Mutating a minibinder against a Moorena JmjC domain-containing protein

The target was a JmjC domain-containing protein from Moorena.

Target sequence: MQGRVEREVPVLTSITQAEFYQDYFLKNTPCLIRGGAKDWPAVKKWHSDDYLEKLAGNRKILKTTSIRHDFGFNHQSPMEYLKFGEFLAHYQDHPQYYINDSDIPSILVQDMGNHELLEGFNRLEHYHKRTGFFLGAGEQYAPLHYDDEENIYVLIDGEKEFPLFDIADFRKMYAYDHIDSPDFSPVDVNNVDDQAFPLFKEVTRYNAHLYPGDMLYVPGYWWHSVRSQGRNMALSYVRTDRISQLMAYIKLVKNDALPISESDKQTMLTMLENREETAIHTQQELPNEGDLMEWDIFYLYLKLGLLYEYLKNKQEDISPVEKAFKRVKPMVESELHSGNYSYPVLYLMQNFYRMNAGIFEV

Starting binder sequence: MTEEELTDQLTSRFAKKLMGKAFREVMSQGDKLTDGDKKDQLFSEAAAMIKEYNDIMANGKLTSAQKRAKVKALARRVMRLVARFA

In silico complex, binder last:
Amino acid sequence: MQGRVEREVPVLTSITQAEFYQDYFLKNTPCLIRGGAKDWPAVKKWHSDDYLEKLAGNRKILKTTSIRHDFGFNHQSPMEYLKFGEFLAHYQDHPQYYINDSDIPSILVQDMGNHELLEGFNRLEHYHKRTGFFLGAGEQYAPLHYDDEENIYVLIDGEKEFPLFDIADFRKMYAYDHIDSPDFSPVDVNNVDDQAFPLFKEVTRYNAHLYPGDMLYVPGYWWHSVRSQGRNMALSYVRTDRISQLMAYIKLVKNDALPISESDKQTMLTMLENREETAIHTQQELPNEGDLMEWDIFYLYLKLGLLYEYLKNKQEDISPVEKAFKRVKPMVESELHSGNYSYPVLYLMQNFYRMNAGIFEV
Amino acid sequence: MTEEELTDQLTSRFAKKLMGKAFREVMSQGDKLTDGDKKDQLFSEAAAMIKEYNDIMANGKLTSAQKRAKVKALARRVMRLVARFA
């Protein structure tokens, strides 16, 4: 048998806001914009530690210390707030030091440009928004994991490798069945143990290699690992979006990742084939509150998610979905504590719950 | 590795991710403050909580469940700190 399928993340030289939304975001699909930020002052100037010290040296950053091969596994990875100038004075002699997704000091924003990808990304609805900053001078490695956040990575200096995997392959990713870190996998994507992880031979690997000025869209829930060496610097634009969560959920249903009977799966696939009709029927059901108490959690997430998508696309009032969720919230919370789910599945269901609870309660 | 070693590593990764998010919220709030004395107070209090986090994770006498519980409680305290300066 041939090895696992490898593909490149789609590489573009330009993209419009509409293309991003329709062809990548709504399709839960990554893309790489080659050189999208090449003309930014950051890409031209931030190679100079002297420049950075003069501009932002008195600003605070959050530093971590990591081991060379496994940034996330060292249980004694202390954190520290320090002045950026203090980090700059020492990090090249301490390759284990890393600014890992600290909020960017605001004065550095003056050197960040714009791009159609970012304008499209900034139009997403969200309840959490931030810009992350990364800087190190040694080997940095992020183990295989996924996040419930939309991300655009902009590489400012150095090189980074991003092997990505679609959430559609969830069953084959070997997520830890553990109360802690079930969003991580023990698979080392740079040296796969096929005997320990035989299903991983069946995943599709999407490769992205970033050079200074490149912009990578990593959709919410996409598995990824990150590797870099030498001086490396990047920005991350982060959003959380309920539509992205629905897209990931649909993939999980279609790919047998959730503990759903075959007959229930077929029913849900019919709902997905008839999304607009399902949303309209769900909207009609909401005035009859008794029917909501008969839904299992998987139907509830799907039906309310499809109604939310429908109403948002029509720019209509979403309060019926908010009211329905608030009414069923105690039942959902009871199910999440039932003990009926593996930790990787429970974590996904908790993420879906948290997104709904956060949006509708804020 | 042993089951215990794996559990410790997974709990440490959870704790780092949770506290990292919380301490980044301190950064975001500090950036919004124009009063230098309030900014200094925020980061002084947060630095004490970072020390507490580091001490929790370095404490070999704590079980993974104890570390998880202490880190969750600390994260809530960090978010209350952020809210006080909002």

All structures and binding outcomes here were computed, and none was measured.

The first mutant carried R68->E in the binder's third helix, where the arginine had formed a salt bridge with target D180. Taken alone, this mutant was predicted to bind far less tightly than the starting design. E68 found no lasting partner, the binder shifted, and its L6 and L10 came away from target Y176. Replacing an attraction to D180 with a like charge probably dislodged this region.

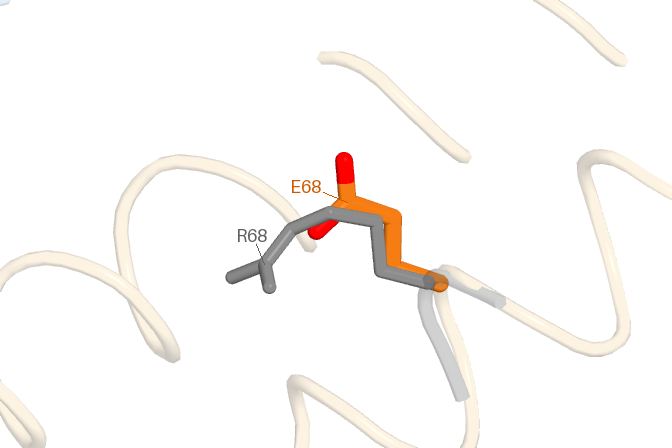
R68->E with the old binder laid onto the new pose, the old side chain gray and the new one orange; target residues, blue in close-ups, are here too distant to be drawn. Here and below, any dashes link polar atoms that lie close in one sampled model; the text counts only contacts that most of the models share.

T11->N, in the first helix, replaced a threonine that hydrogen-bonded to the same target D180. After this mutation, the predicted affinity was far lower. The binder could not be placed reliably, so no new contacts could be read, but asparagine may have lacked the geometry to keep that bond.

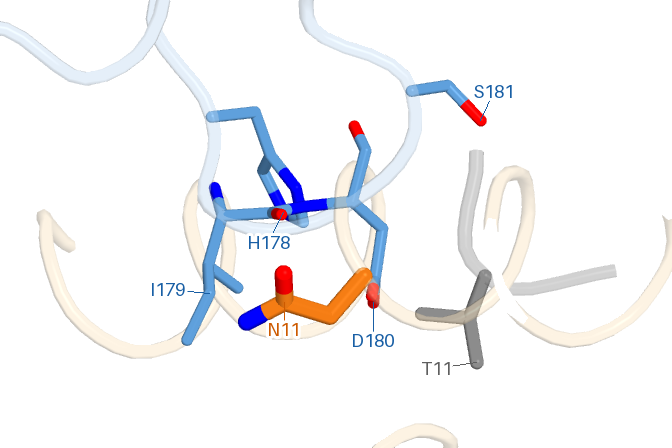
T11->N laid onto the earlier design's pose, with target H178, I179, D180 and S181.

Q9->K changed a first-helix glutamine that lay against target F73. The modelled complex showed essentially unchanged binding, and the starting design was retained. K9 only grazed target D70, suggesting that the contact with F73 had contributed little.

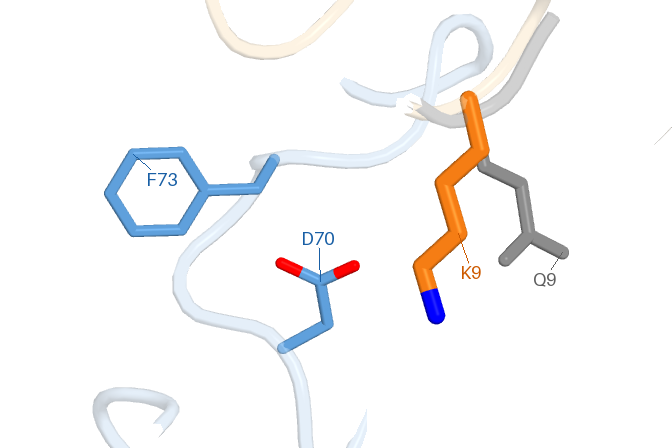
Q9->K with target D70 and F73.

I50->K put a charge in the second helix, where isoleucine had rested on target M79, E80 and Y81. This mutant was expected to bind far less tightly than the starting design. No dependable bound arrangement emerged. A long, charged side chain was probably hard to accommodate against the methionine and tyrosine.

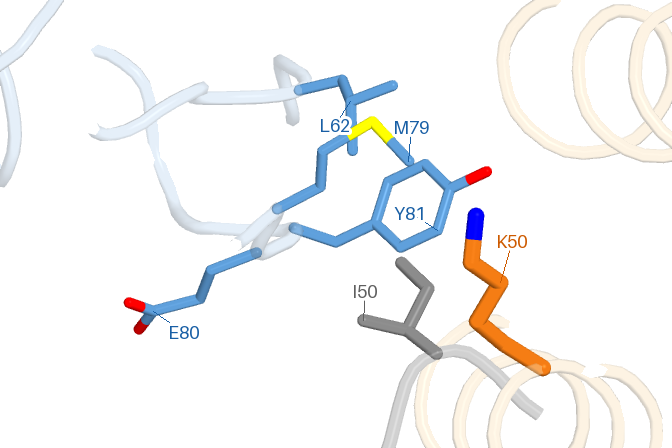
I50->K with target L62, M79, E80 and Y81.

L10->G removed a first-helix side chain that touched target Y176, H178, D180 and S181, at a position that also made a backbone hydrogen bond to S181. The computed affinity fell, so leucine stayed. G10 kept only a faint contact with S181, and new hydrogen bonds from binder Q9 and R13 to target Y176 evidently did not compensate. Glycine offers almost no packing surface and may also have loosened the helix.

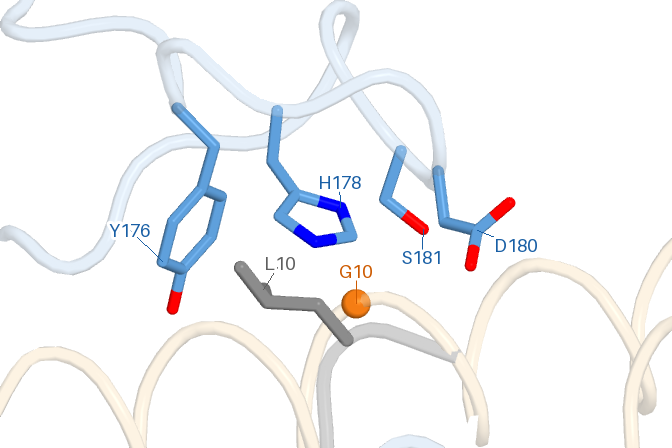
L10->G with target Y176, H178, D180 and S181.

S12->G and R13->L were made together in the first helix, where the serine had touched target H75 and the arginine had leaned on target F73 and F184. Following both mutations, the complex showed improved predicted binding, and this became the best design so far. G12 hardly reached H75, L13 kept the contact with F184, and binder K16 left target M79. Leucine may have suited the aromatic surface better than a charged residue did, but the gain could not be assigned to either mutation alone.

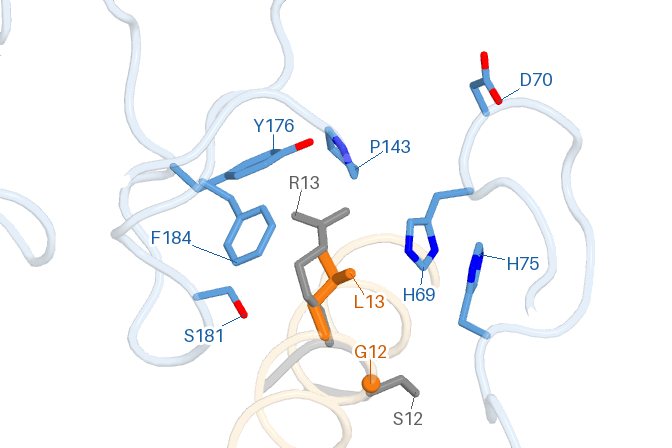
S12->G and R13->L with target residues including H75, Y176 and F184.

On that new background, V26->Y enlarged a first-helix residue that sat against target Y81. The mutant was predicted to bind about as tightly as the best design so far and was not kept. Y26 had no stable partner and binder F23 lost its hold on Y81, while contacts appeared elsewhere, including binder K16 with target M79. These losses and gains may have cancelled.

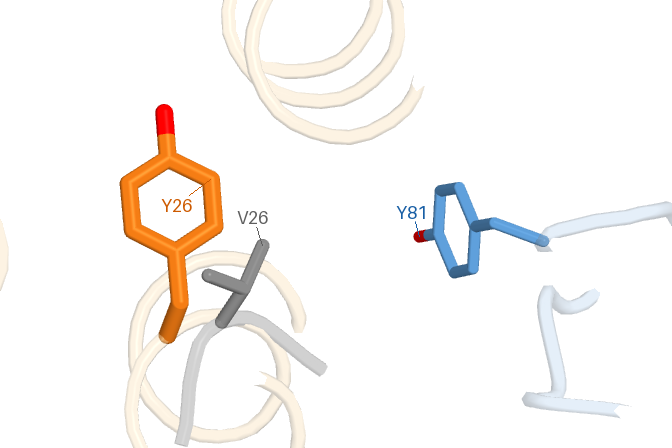
V26->Y with target Y81.

I50->W placed a large aromatic ring where the second-helix isoleucine met target M79 and Y81. After this mutation, the modelled affinity was far lower, and the binder's position was uncertain. Since lysine had fared similarly, limited room seemed a likelier common cause than charge.

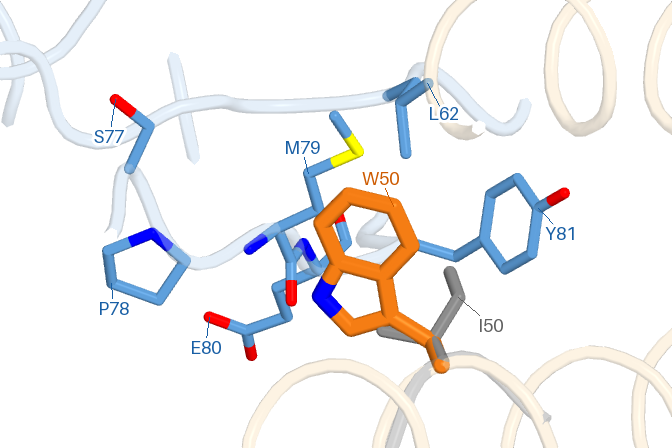
I50->W laid onto the earlier design's pose, with target residues including L62, M79 and Y81.

L10->A shortened the first-helix leucine that lay against target Y176, H178, D180 and S181. The complex showed stronger computed binding, and the mutation was carried forward. A10 still touched the first three and kept the backbone hydrogen bond to S181. Binder L6 now reached target P186, and binder Q9 hydrogen-bonded to target Y176. A methyl group probably let the helix settle more snugly while supplying packing and helical stability that glycine could not.

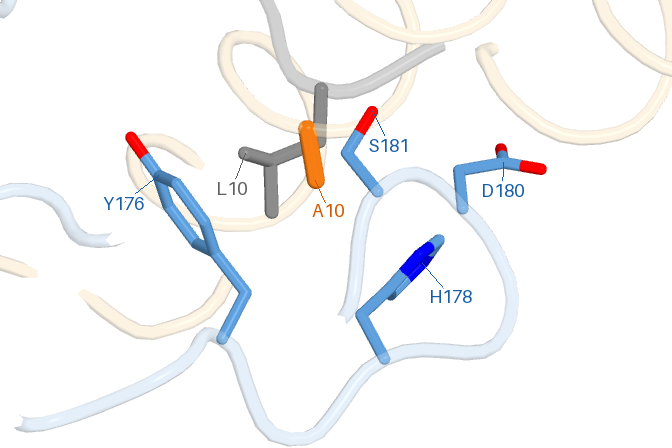
L10->A with target Y176, H178, D180 and S181.

F43->Q put a polar amide in the second helix in place of a ring that contacted target K60 and Y81. This mutant was expected to bind about as tightly as the best design so far, so phenylalanine remained. Q43 touched both residues and added a hydrogen bond to K60, perhaps offsetting lost packing between binder F23 and target Y81 and between binder I50 and target E80.

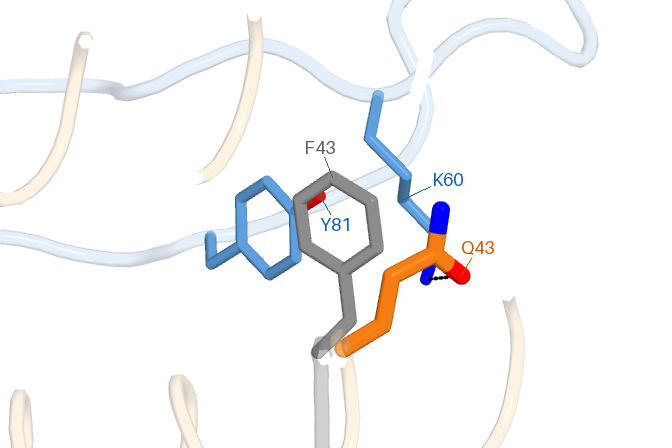
F43->Q with target K60 and Y81.

L13->A trimmed the first-helix leucine, which by then rested on target Y176 and F184. The predicted affinity dropped, and L13 was retained. A13 instead lay against target F73 and formed a hydrogen bond between their backbones. Alanine was probably too short to span the two aromatic residues that leucine had covered.

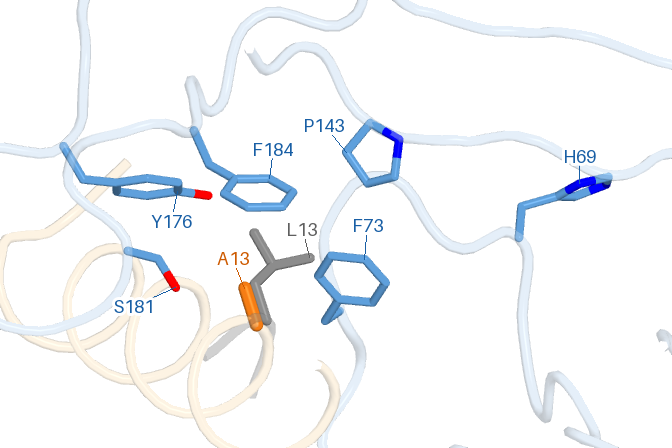
L13->A with target residues including F73, Y176 and F184.

M27->D introduced an acid into the first helix, where methionine had touched target I61, L62 and Y81. Following this mutation, the modelled complex showed improved binding, making it the best design so far. D27 stayed against Y81 and hydrogen-bonded to it, although binder F23 lost contact with target M79. Tyrosine offers a hydroxyl as well as a ring, and the polar bond may have outweighed the lost hydrophobic contact.

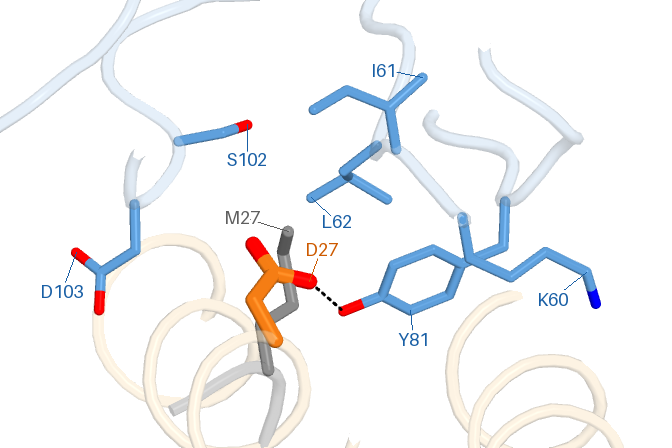
M27->D with target residues including I61, L62, Y81 and D103.

I50->A shrank the second-helix isoleucine, then in contact with target L62, M79, E80 and Y81. The mutant was predicted to bind more tightly than the best design so far and replaced it. A50 touched only M79, but binder M19 and F23 now joined it there, while binder V26 and D27 stopped packing against Y81. Together with the lysine and tryptophan results, this suggested a cramped site where a small residue let its neighbours close around M79.

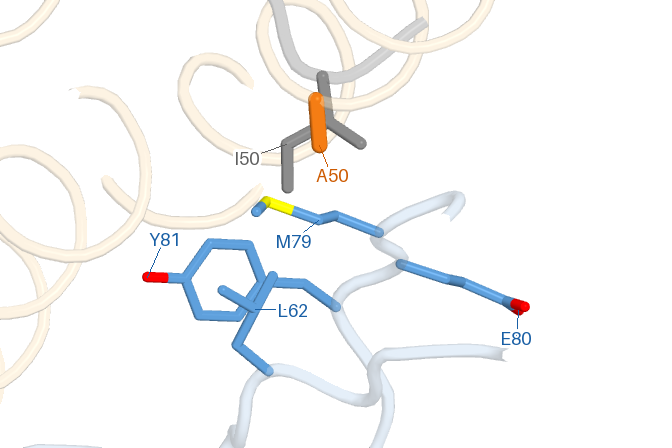
I50->A with target L62, M79, E80 and Y81.

L18->K changed a first-helix leucine that had no persistent contact with the target. Afterwards the computed affinity was about the same, and the mutation was not kept. K18 merely brushed target V362, so the position probably lay too far out to matter much.

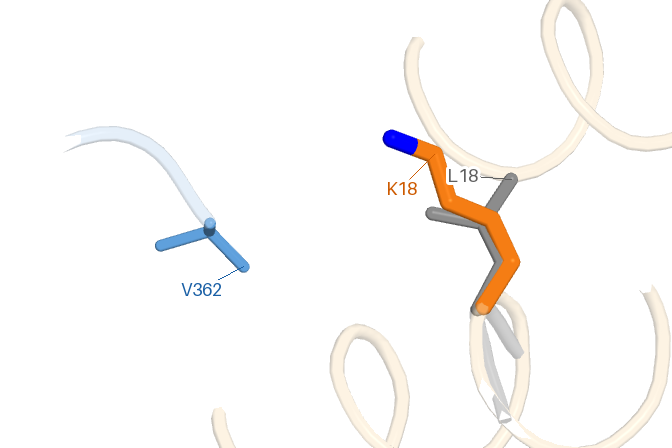
L18->K with target V362.

The best design overall combined L10->A, S12->G, R13->L, M27->D and I50->A. Its interface was modelled with confidence, and it was predicted to bind far better than the starting design.

Final binder sequence: MTEEELTDQATGLFAKKLMGKAFREVDSQGDKLTDGDKKDQLFSEAAAMAKEYNDIMANGKLTSAQKRAKVKALARRVMRLVARFA

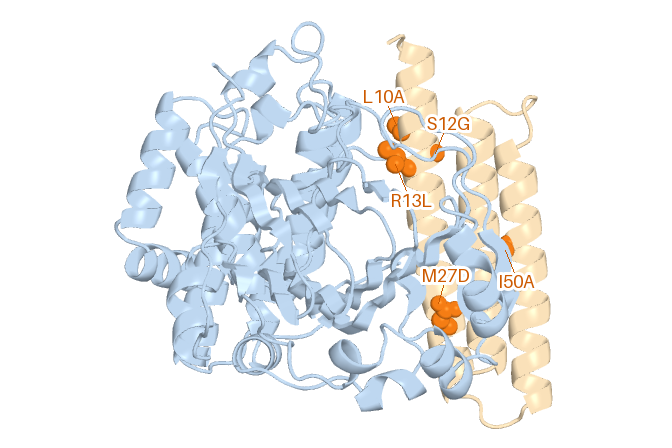
The whole final complex, with the target pale blue, the binder pale orange and the side chains that differ from the start as orange spheres.

The predictions favored a binder that held two patches of this target. At the target loop from Y176 to P186, they favored binder R68 and T11 as partners for target D180, alanine at binder position 10, and leucine at 13 to cover target Y176 and F184. At the target strand bearing M79 and Y81, they favored alanine at binder position 50, with F23 packing nearby, and a hydrogen-bonding aspartate at 27. Binder positions 9, 18, 26 and 43 each tolerated the one substitution tried, without benefit. The predictions argued against reversing the charge at 68, asparagine at 11, glycine at 10, shortening 13 to alanine, and long or bulky side chains at 50.